The target was a DHHA1 domain-containing protein from Poales.

Target sequence: MWWCHQGLPIMVFSTDEASNKAVIYAGVPADAPNGFKVLDWLTPSIAPLKGKGGGGKNGLAQGQGSDASRVKEAMELATQIASMKLS

Starting nanobody, numbered sequentially along the chain: QVQLVESGGGSVQAGGSLRLSCAASGYNSSDYDLGWFRQAPGKEREGVAALITSDGSTYYADSVKGRFTVSLDNAKNTVYLQMNSLKPEDTALYYCAAGRIILVGRAILPTGAYWGQGTQVTVSA

The two are predicted to dock like this:
């Protein structure tokens, strides 16, 4: 999907309301400053979803969450974490 | 010192067009990602369009796809937002920003950005 082209940091959320599951994809470009690593971004961001992440190679990671109802909170955390690390 | 100055706002009837400009000084516009953001009264500020200067990629909010186009003129150090087929819901104060842009969900979000003071766009029915 669009996130695979990675000109910028991106986090994409896919939810299934029927199963209360979320899948999260994250990408961080290779030239990200200060060692901004994709798993360090993804893992704390998806905690509200009761999520666990994996990957991290080539700036790509994914996670799964078992509480899709808190996606807005996860998105807010993702924004806050990226803002702190990229500023 | 980095400064961004938006211009080109105004009042138009629905279906009309406007082109916003953002003149940048104090830095080379190719050193930062560039974005347009807007805030309507009583609503949260939202990202409208972004241009990733490292590879020229663009991204648009769903509400403006196919109607708005972002572009950069490096020689003039100026970012443009061409707005076509304007709707009353496009009424807002429009800001340009230069910095790092991230995408979270479908939202265009700024990090560490320099901001202009904004230019008003009003679209009447």
């Amino acid at each position: 999907m669009w996130w695979c082209h990675q000109g910028l940091p991106i986090m994409v959320f896919s939810t299934d309301e029927a199963s209360n599951k979320a899948v999260i994809y994250a990408g961080v470009p290779a030239d990200a400053p200060n060692g901004f690593k994709v798993l360090d971004w993804l893992t704390p961001s998806i905690a509200p979803l009761k999520g666990k992440g994996g990957g991290g190679k080539n700036g790509l990671a994914q996670g799964q969450g078992s509480d899709a109802s808190r996606v807005k909170e996860a998105m807010e955390l993702a924004t806050q974490i990226a803002s702190m690390k990229l500023s | 010192q980095v400064q961004l100055v938006e211009s080109g706002g105004g009042s138009v009837q629905a279906g009309g067009s406007l082109r916003l400009s953002c003149a940048a000084s104090g830095y080379n516009s190719s050193d930062y990602d560039l974005g347009w953001f807007r805030q309507a009264p009583g609503k949260e500020r939202e990202g409208v369009a972004a241009l990733i200067t490292s590879d020229g990629s663009t991204y648009y909010a769903d509400s403006v796809k196919g109607r708005f186009t972002v572009s950069l003129d490096n020689a003039k150090n100026t970012v443009y937002l061409q707005m076509n087929s304007l709707k009353p819901e496009d009424t807002a104060l429009y800001y340009c920003a230069a910095g790092r842009i991230i995408l979270v969900g479908r939202a265009i979000l700024p990090t560490g950005a320099y901001w202009g003071q904004g230019t008003q766009v009003t679209v009447s029915a």

The structures and binding effects described here were computed, not measured.

Trial 1 made L103I/G105K/P110A in the binder's CDR3. Leu103 lay against target Leu8 and Ile10, with backbone hydrogen bonds to Pro9 and Met11. Gly105 also bonded to the Met11 backbone, while Pro110 grazed target Ser83. With these swapped in, the binder was predicted to be far weaker than the template (the best design so far, here the starting one). No reliable pose emerged. Backbone pairing needs a close approach to the target strand, which lysine in place of glycine may have hindered.

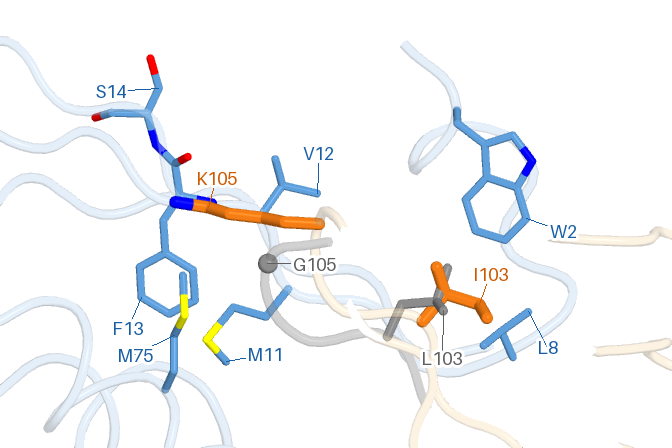
L103I and G105K overlaid on the template's pose near target Leu8, Met11 and Phe13, with old side chains gray, new ones orange and target residues blue. Here and below, any dashes link polar atoms that lie close in one sampled model; the description keeps to bonds found in a majority of the models.

Trial 2, L103D/T111D, changed Leu103 again, along with Thr111, which rested on Ser83 and Leu86 of a target helix. The variant was predicted to bind much more loosely and could not be placed with confidence. Aspartate is short and charged, and shedding its water beside nonpolar leucines was probably costly.

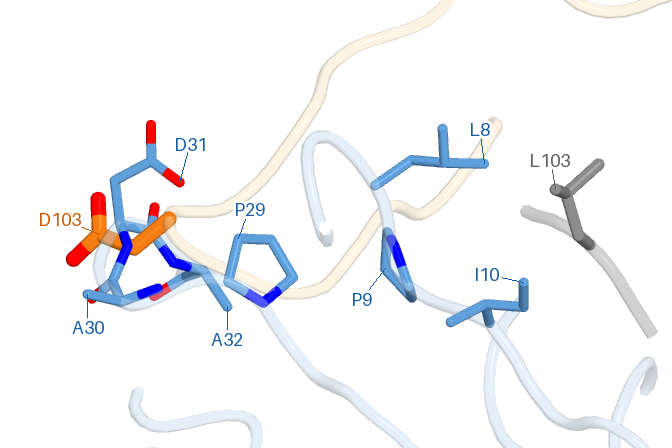
L103D overlaid on the template's pose near target Leu8, Pro9 and Ile10.

Trial 3, T58N/T111P, altered Thr58 in CDR2, which had no lasting target contact, and the helix-facing Thr111. Predicted binding worsened sharply, leaving no dependable pose. Proline restricts the backbone and removes its amide hydrogen, so it may have bent CDR3 away from the helix, though T58N could also have contributed.

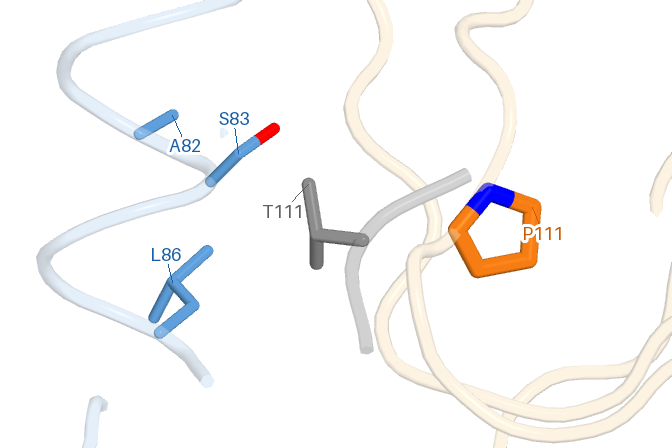
T111P overlaid on the template's pose near target Ala82, Ser83 and Leu86.

Trial 4 made S57T/L103R/T111S. Ser57 in CDR2 had no regular partner, Leu103 paired with the target strand, and Thr111 met the helix. The computed result was a far weaker binder with an uncertain placement. Serine lacks threonine's methyl group and may have offered target Leu86 too little, but the three effects could not be separated.

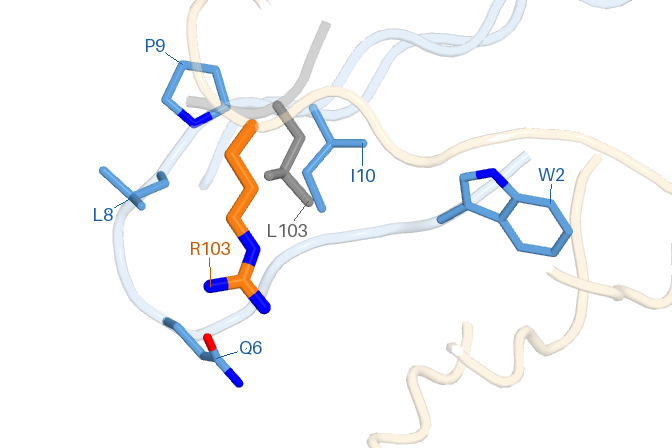
L103R beside target Gln6, Leu8, Pro9 and Ile10.

Trial 5, I101W/I102M/L109Q, stayed within CDR3. Ile101 brushed target Leu8 and Pro9, Ile102 sat against Pro9 and Ala82, and Leu109 leaned on Thr79. The variant was expected to hold the target much more loosely, and no convincing complex formed in the model. Added bulk, flexibility and polarity may together have spoiled a compact hydrophobic surface.

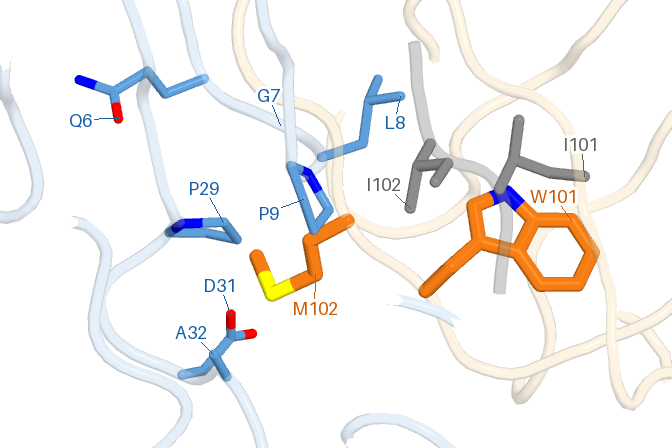
I102M and I101W overlaid on the template's pose near target Gly7, Leu8 and Pro9.

Trial 6, I102V/L103V, shortened Ile102, which bridged target Pro9 and Ala82, and Leu103, which covered target Leu8 and Ile10. Modelled binding fell steeply, with no trustworthy pose. Valine kept both positions hydrophobic, but the combined loss of reach may have left gaps along the strand.

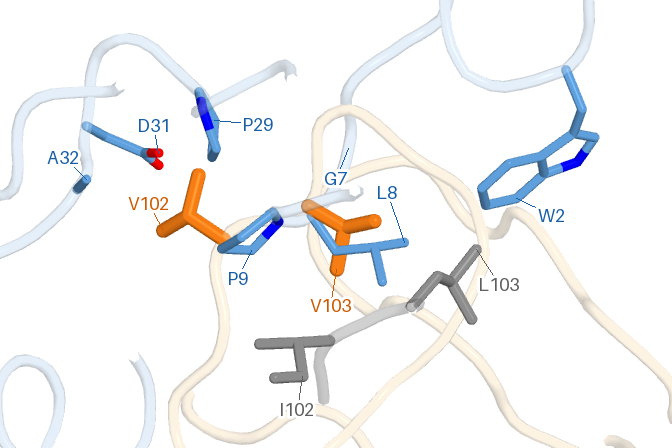
I102V and L103V overlaid on the template's pose near target Gly7, Leu8 and Pro9.

Trial 7, G105L/T111V, replaced Gly105, the backbone partner of target Met11, and Thr111, next to target Ser83 and Leu86. The binder came out far weaker in the prediction and lacked a settled pose. Both lysine and leucine at 105 had now accompanied large losses, suggesting a need for glycine's small size or backbone freedom, although neither was tested alone.

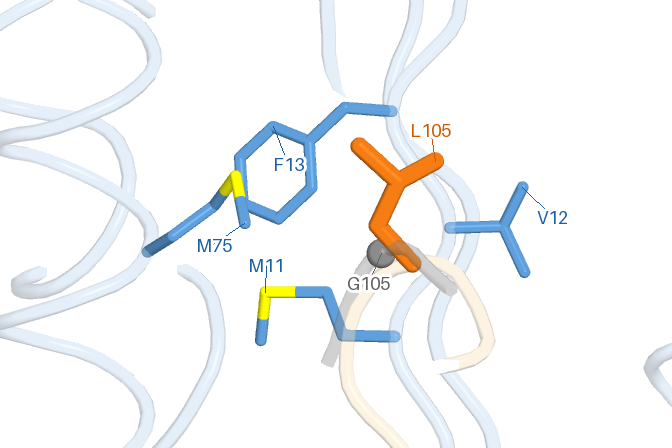
G105L beside target Met11, Val12, Phe13 and Met75.

Trial 8, I102V/P110I, changed Ile102, between target Pro9 and Ala82, and Pro110, at the edge of target Ser83. The variant was predicted to bind about as tightly as the template, which was retained. The pose shifted, and neither new residue kept a consistent contact. Binder Ile52 also left target Leu8, and binder Thr111 left Ser83. The contacts did not explain why these losses cost so little.

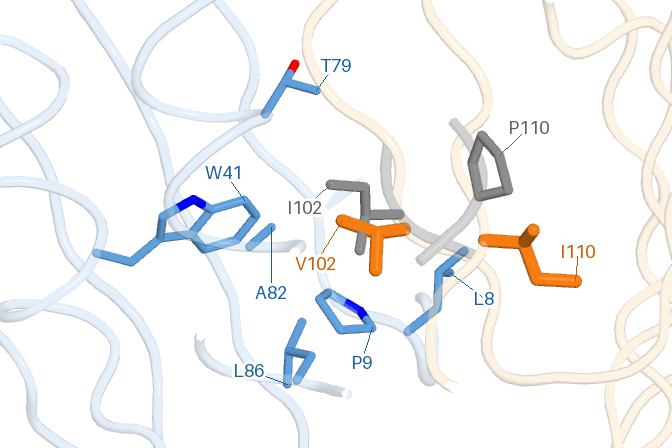
I102V and P110I near target Pro9, Thr79, Ala82 and Leu86.

Trial 9 made I52T/S54T/D55N in CDR2. Ile52 lay on target Leu8, Ser54 had no stable contact, and Asp55 skimmed target Gly7. Predicted binding improved, and this variant became the template. Thr52 still met Leu8, while Thr54 and Asn55 had no persistent partners. A smaller branched residue and one less negative charge may have suited this target loop, but the contacts showed no clear cause.

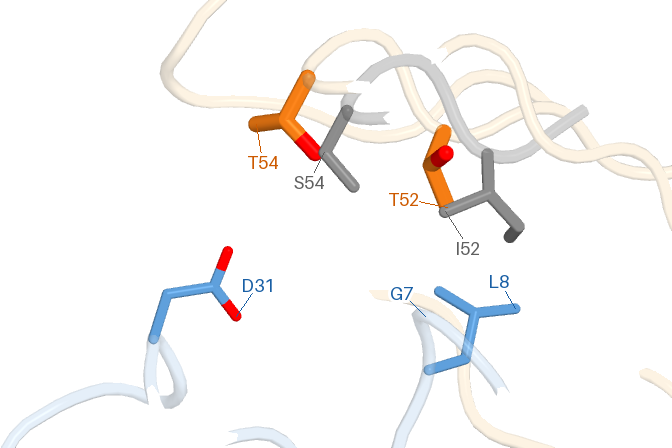
I52T and S54T near target Gly7, Leu8 and Asp31.

Trial 10 made D33E/I101T/I102F. Asp33 in CDR1 grazed target Leu8, Ile101 lightly met Leu8 and Pro9, and Ile102 spanned Pro9 and Ala82. These swaps gave a much weaker predicted binder with no credible pose. Phenylalanine may have been too large for the space between strand and helix, while threonine reduced the nonpolar surface near Leu8.

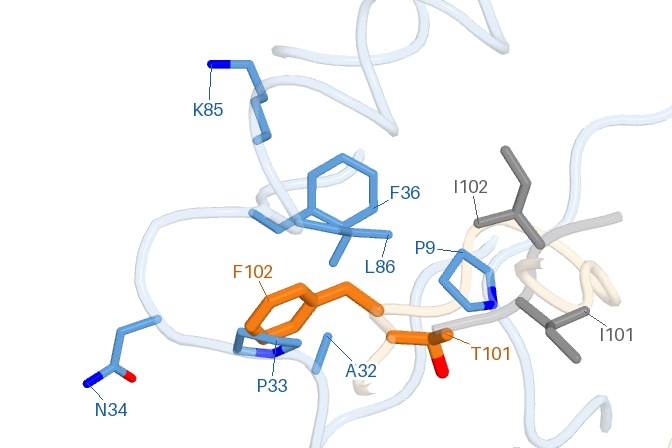
I102F and I101T overlaid on the template's pose near target Pro9, Pro33 and Leu86.

Trial 11, T54S/L103R, restored serine at 54, where threonine had no steady partner, and replaced Leu103 on the target strand. The variant was computed to bind far more loosely, and its position was unresolved. With no new contacts to inspect, it was unclear whether the arginine, the serine or their combination was responsible.

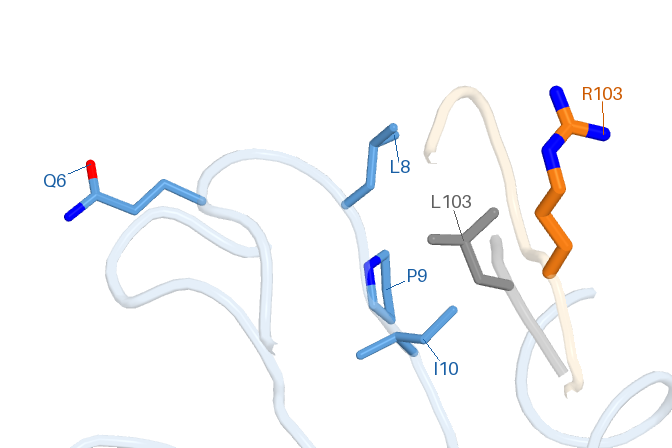
L103R near target Gln6, Leu8, Pro9 and Ile10.

Trial 12, I102F/L103E/L109F, changed the CDR3 residues covering target Pro9 and Ala82, Leu8 and Ile10, and Thr79, respectively. Predicted binding deteriorated greatly, again without a reliable pose. The aromatic rings may have crowded the helix, and glutamate, like aspartate earlier, brought a negative charge to a nonpolar stretch.

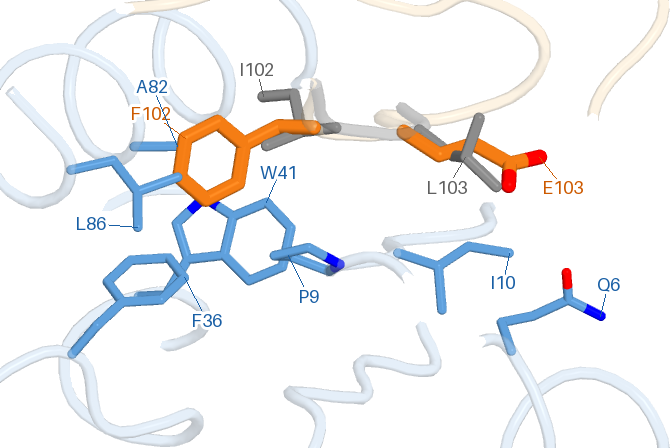
I102F and L103E overlaid on the template's pose near target Pro9, Ile10 and Ala82.

Trial 13 made T52S/I101V/V104L. Thr52 contacted target Leu8, Ile101 brushed Leu8 and Pro9, and Val104 nestled against Met75 and Ala78 on the helix. The model gave a far weaker binder that it could not dock convincingly. Although each change was conservative, trimming the side chains around Leu8 while enlarging one against the helix may have upset a close fit.

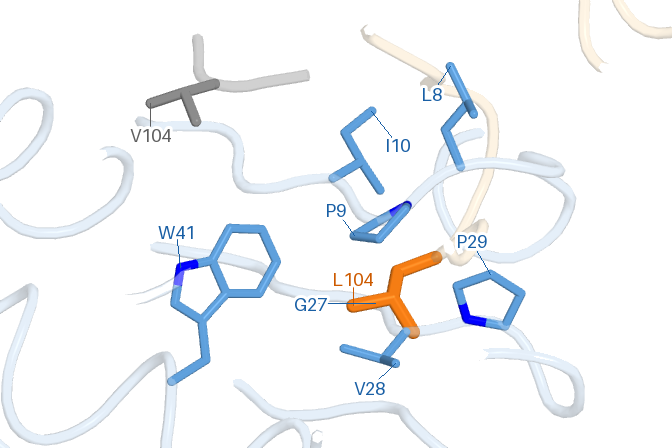
V104L overlaid on the template's pose near target Leu8, Pro9 and Ile10.

Trial 14, L103R/G112R, replaced Leu103, which lay on target Leu8 and Ile10 and bonded to Pro9 and Met11, and Gly112, which had no lasting contact. The variant was predicted to bind more tightly and became the template. Arg103 kept the backbone bonds and the Ile10 contact, plausibly through the nonpolar stem of its side chain, but gave up Leu8. Arg112 only grazed target Ser87.

Elsewhere, binder Asp33 settled against target Leu8 and binder Thr52 reached Gly7. Binder Tyr59 left target Gln6 and moved its hydrogen bond from the backbone of Gly7 to that of Leu8. This rearrangement may explain the gain. Since L103R had also appeared in two large predicted losses, its value seemed to depend on the accompanying mutations.

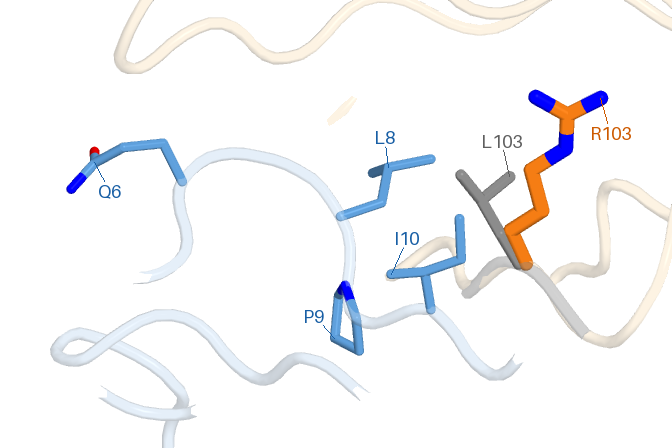
L103R alongside target Gln6, Leu8, Pro9 and Ile10.

Trial 15, T52I/N55D, returned two CDR2 positions to their starting residues. Thr52 had rested on target Gly7 and Leu8, and Asn55 had skimmed Gln6 and Gly7. Computed binding worsened greatly. Ile52 reached only Leu8, and Asp55 had no regular partner. Binder Asp33 and Ile101 both lost their packing against Leu8, which apparently outweighed a new contact between binder Thr111 and target Ala82.

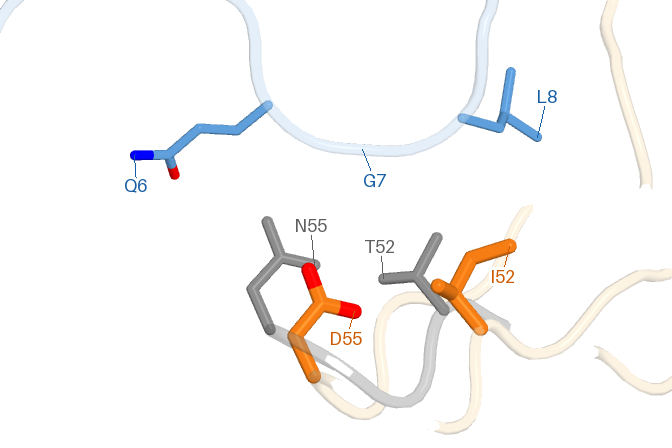
T52I and N55D near target Gln6, Gly7 and Leu8.

Trial 16, I101V/I102Y, changed Ile101, now firmly against target Leu8, and Ile102, on Pro9 and Ala82. The result was predicted to be a far weaker binder. Val101 only brushed Leu8 and Pro9, whereas Tyr102 touched Pro9, Thr79, Ala82 and Leu86 and hydrogen-bonded to the Thr79 backbone. Binder Arg103 gained Leu8, but Asp33 lost it, Thr52 left Gly7, and Tyr59 returned to its earlier partners. Broader helix contact seemed to come at the expense of the fit around the target loop.

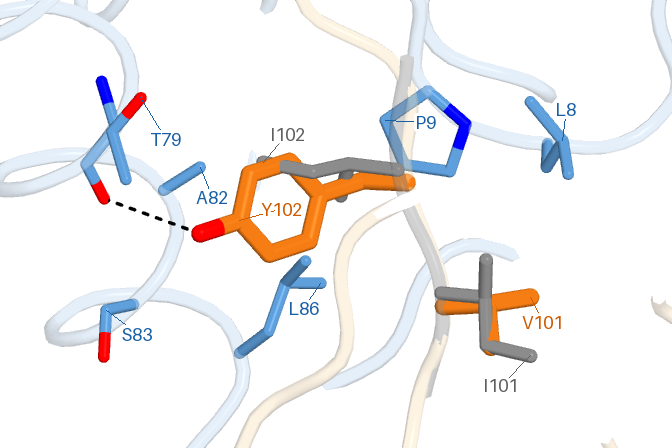
I102Y and I101V near target Leu8, Pro9, Thr79 and Ala82.

Trial 17, T52I/I101V/I102Y, repeated those changes at the residues touching target Leu8, Pro9 and Ala82 and also replaced Thr52, which met Gly7 and Leu8. The variant was expected to bind much more loosely than the template. Val101 and Tyr102 behaved as before, and Ile52 touched only Leu8. Binder Arg103 again gained Leu8 while Asp33 lost it, and the Tyr59 bond reverted to target Gly7. Isoleucine at 52 evidently did not rescue the pair.

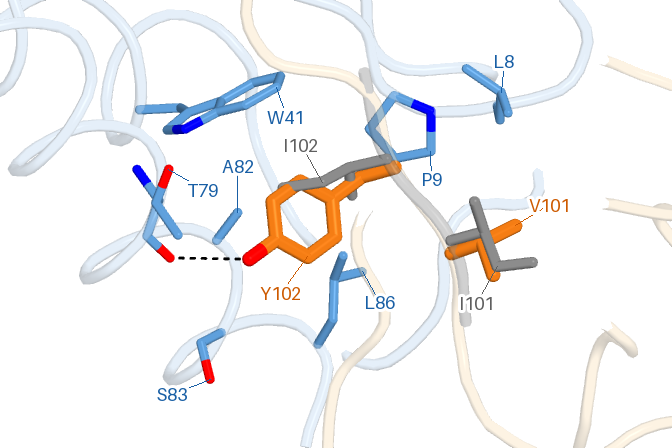
I102Y and I101V beside target Pro9, Thr79, Ala82 and Leu86.

Trial 18, N55D/I101V, altered Asn55, near target Gln6 and Gly7, and Ile101, against Leu8. Predicted binding dropped sharply. Val101 kept Leu8, but Asp55 made no sustained contact. Binder Tyr59 gained packing on Gly7, while Thr52 lost Gly7 and Asp33 lost Leu8. As in the previous three trials, subtle rearrangement around Leu8 was a possible cause, with neither mutation isolated.

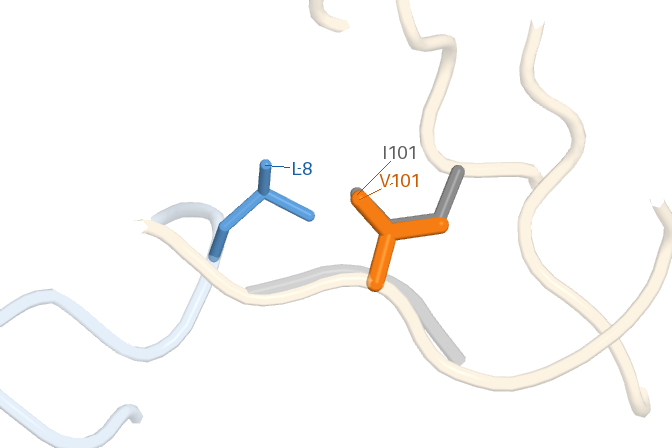
I101V beside target Leu8.

The best design was therefore that of trial 14, carrying I52T/S54T/D55N/L103R/G112R. It was predicted to bind far better than the starting nanobody, with moderate confidence in the modelled interface.

Final sequence: QVQLVESGGGSVQAGGSLRLSCAASGYNSSDYDLGWFRQAPGKEREGVAALTTTNGSTYYADSVKGRFTVSLDNAKNTVYLQMNSLKPEDTALYYCAAGRIIRVGRAILPTRAYWGQGTQVTVSA

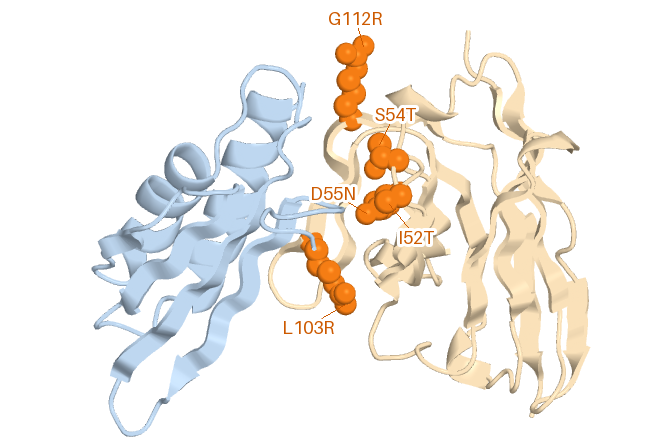
The whole final complex, with the target pale blue, the binder pale orange and side chains that differ from the start as orange spheres.

The predictions favored a CDR3 that paired its backbone with target Pro9 and Met11 through binder positions 103 and 105. Glycine was retained at 105, and 103 worked with leucine or, in one combination, arginine, both able to reach target Ile10. Against the helix, they favored modest, largely nonpolar side chains: Ile102 at target Ala82, Val104 at Met75 and Ala78, Leu109 at Thr79, and Thr111 at Ser83. Target Leu8 was best surrounded by binder Asp33, Thr52, Tyr59 and Ile101, with the tyrosine bonding to its backbone and neutral Asn55 nearby. Binder Arg100 added contact with target Pro33.

The predictions disfavored variants with aromatic residues at 102, acidic ones at 103, side chains at 105, replacements for Thr111, shorter residues at 101, or a return to Asp55. Because every trial combined mutations, these were patterns across variants, and no single substitution's effect was established.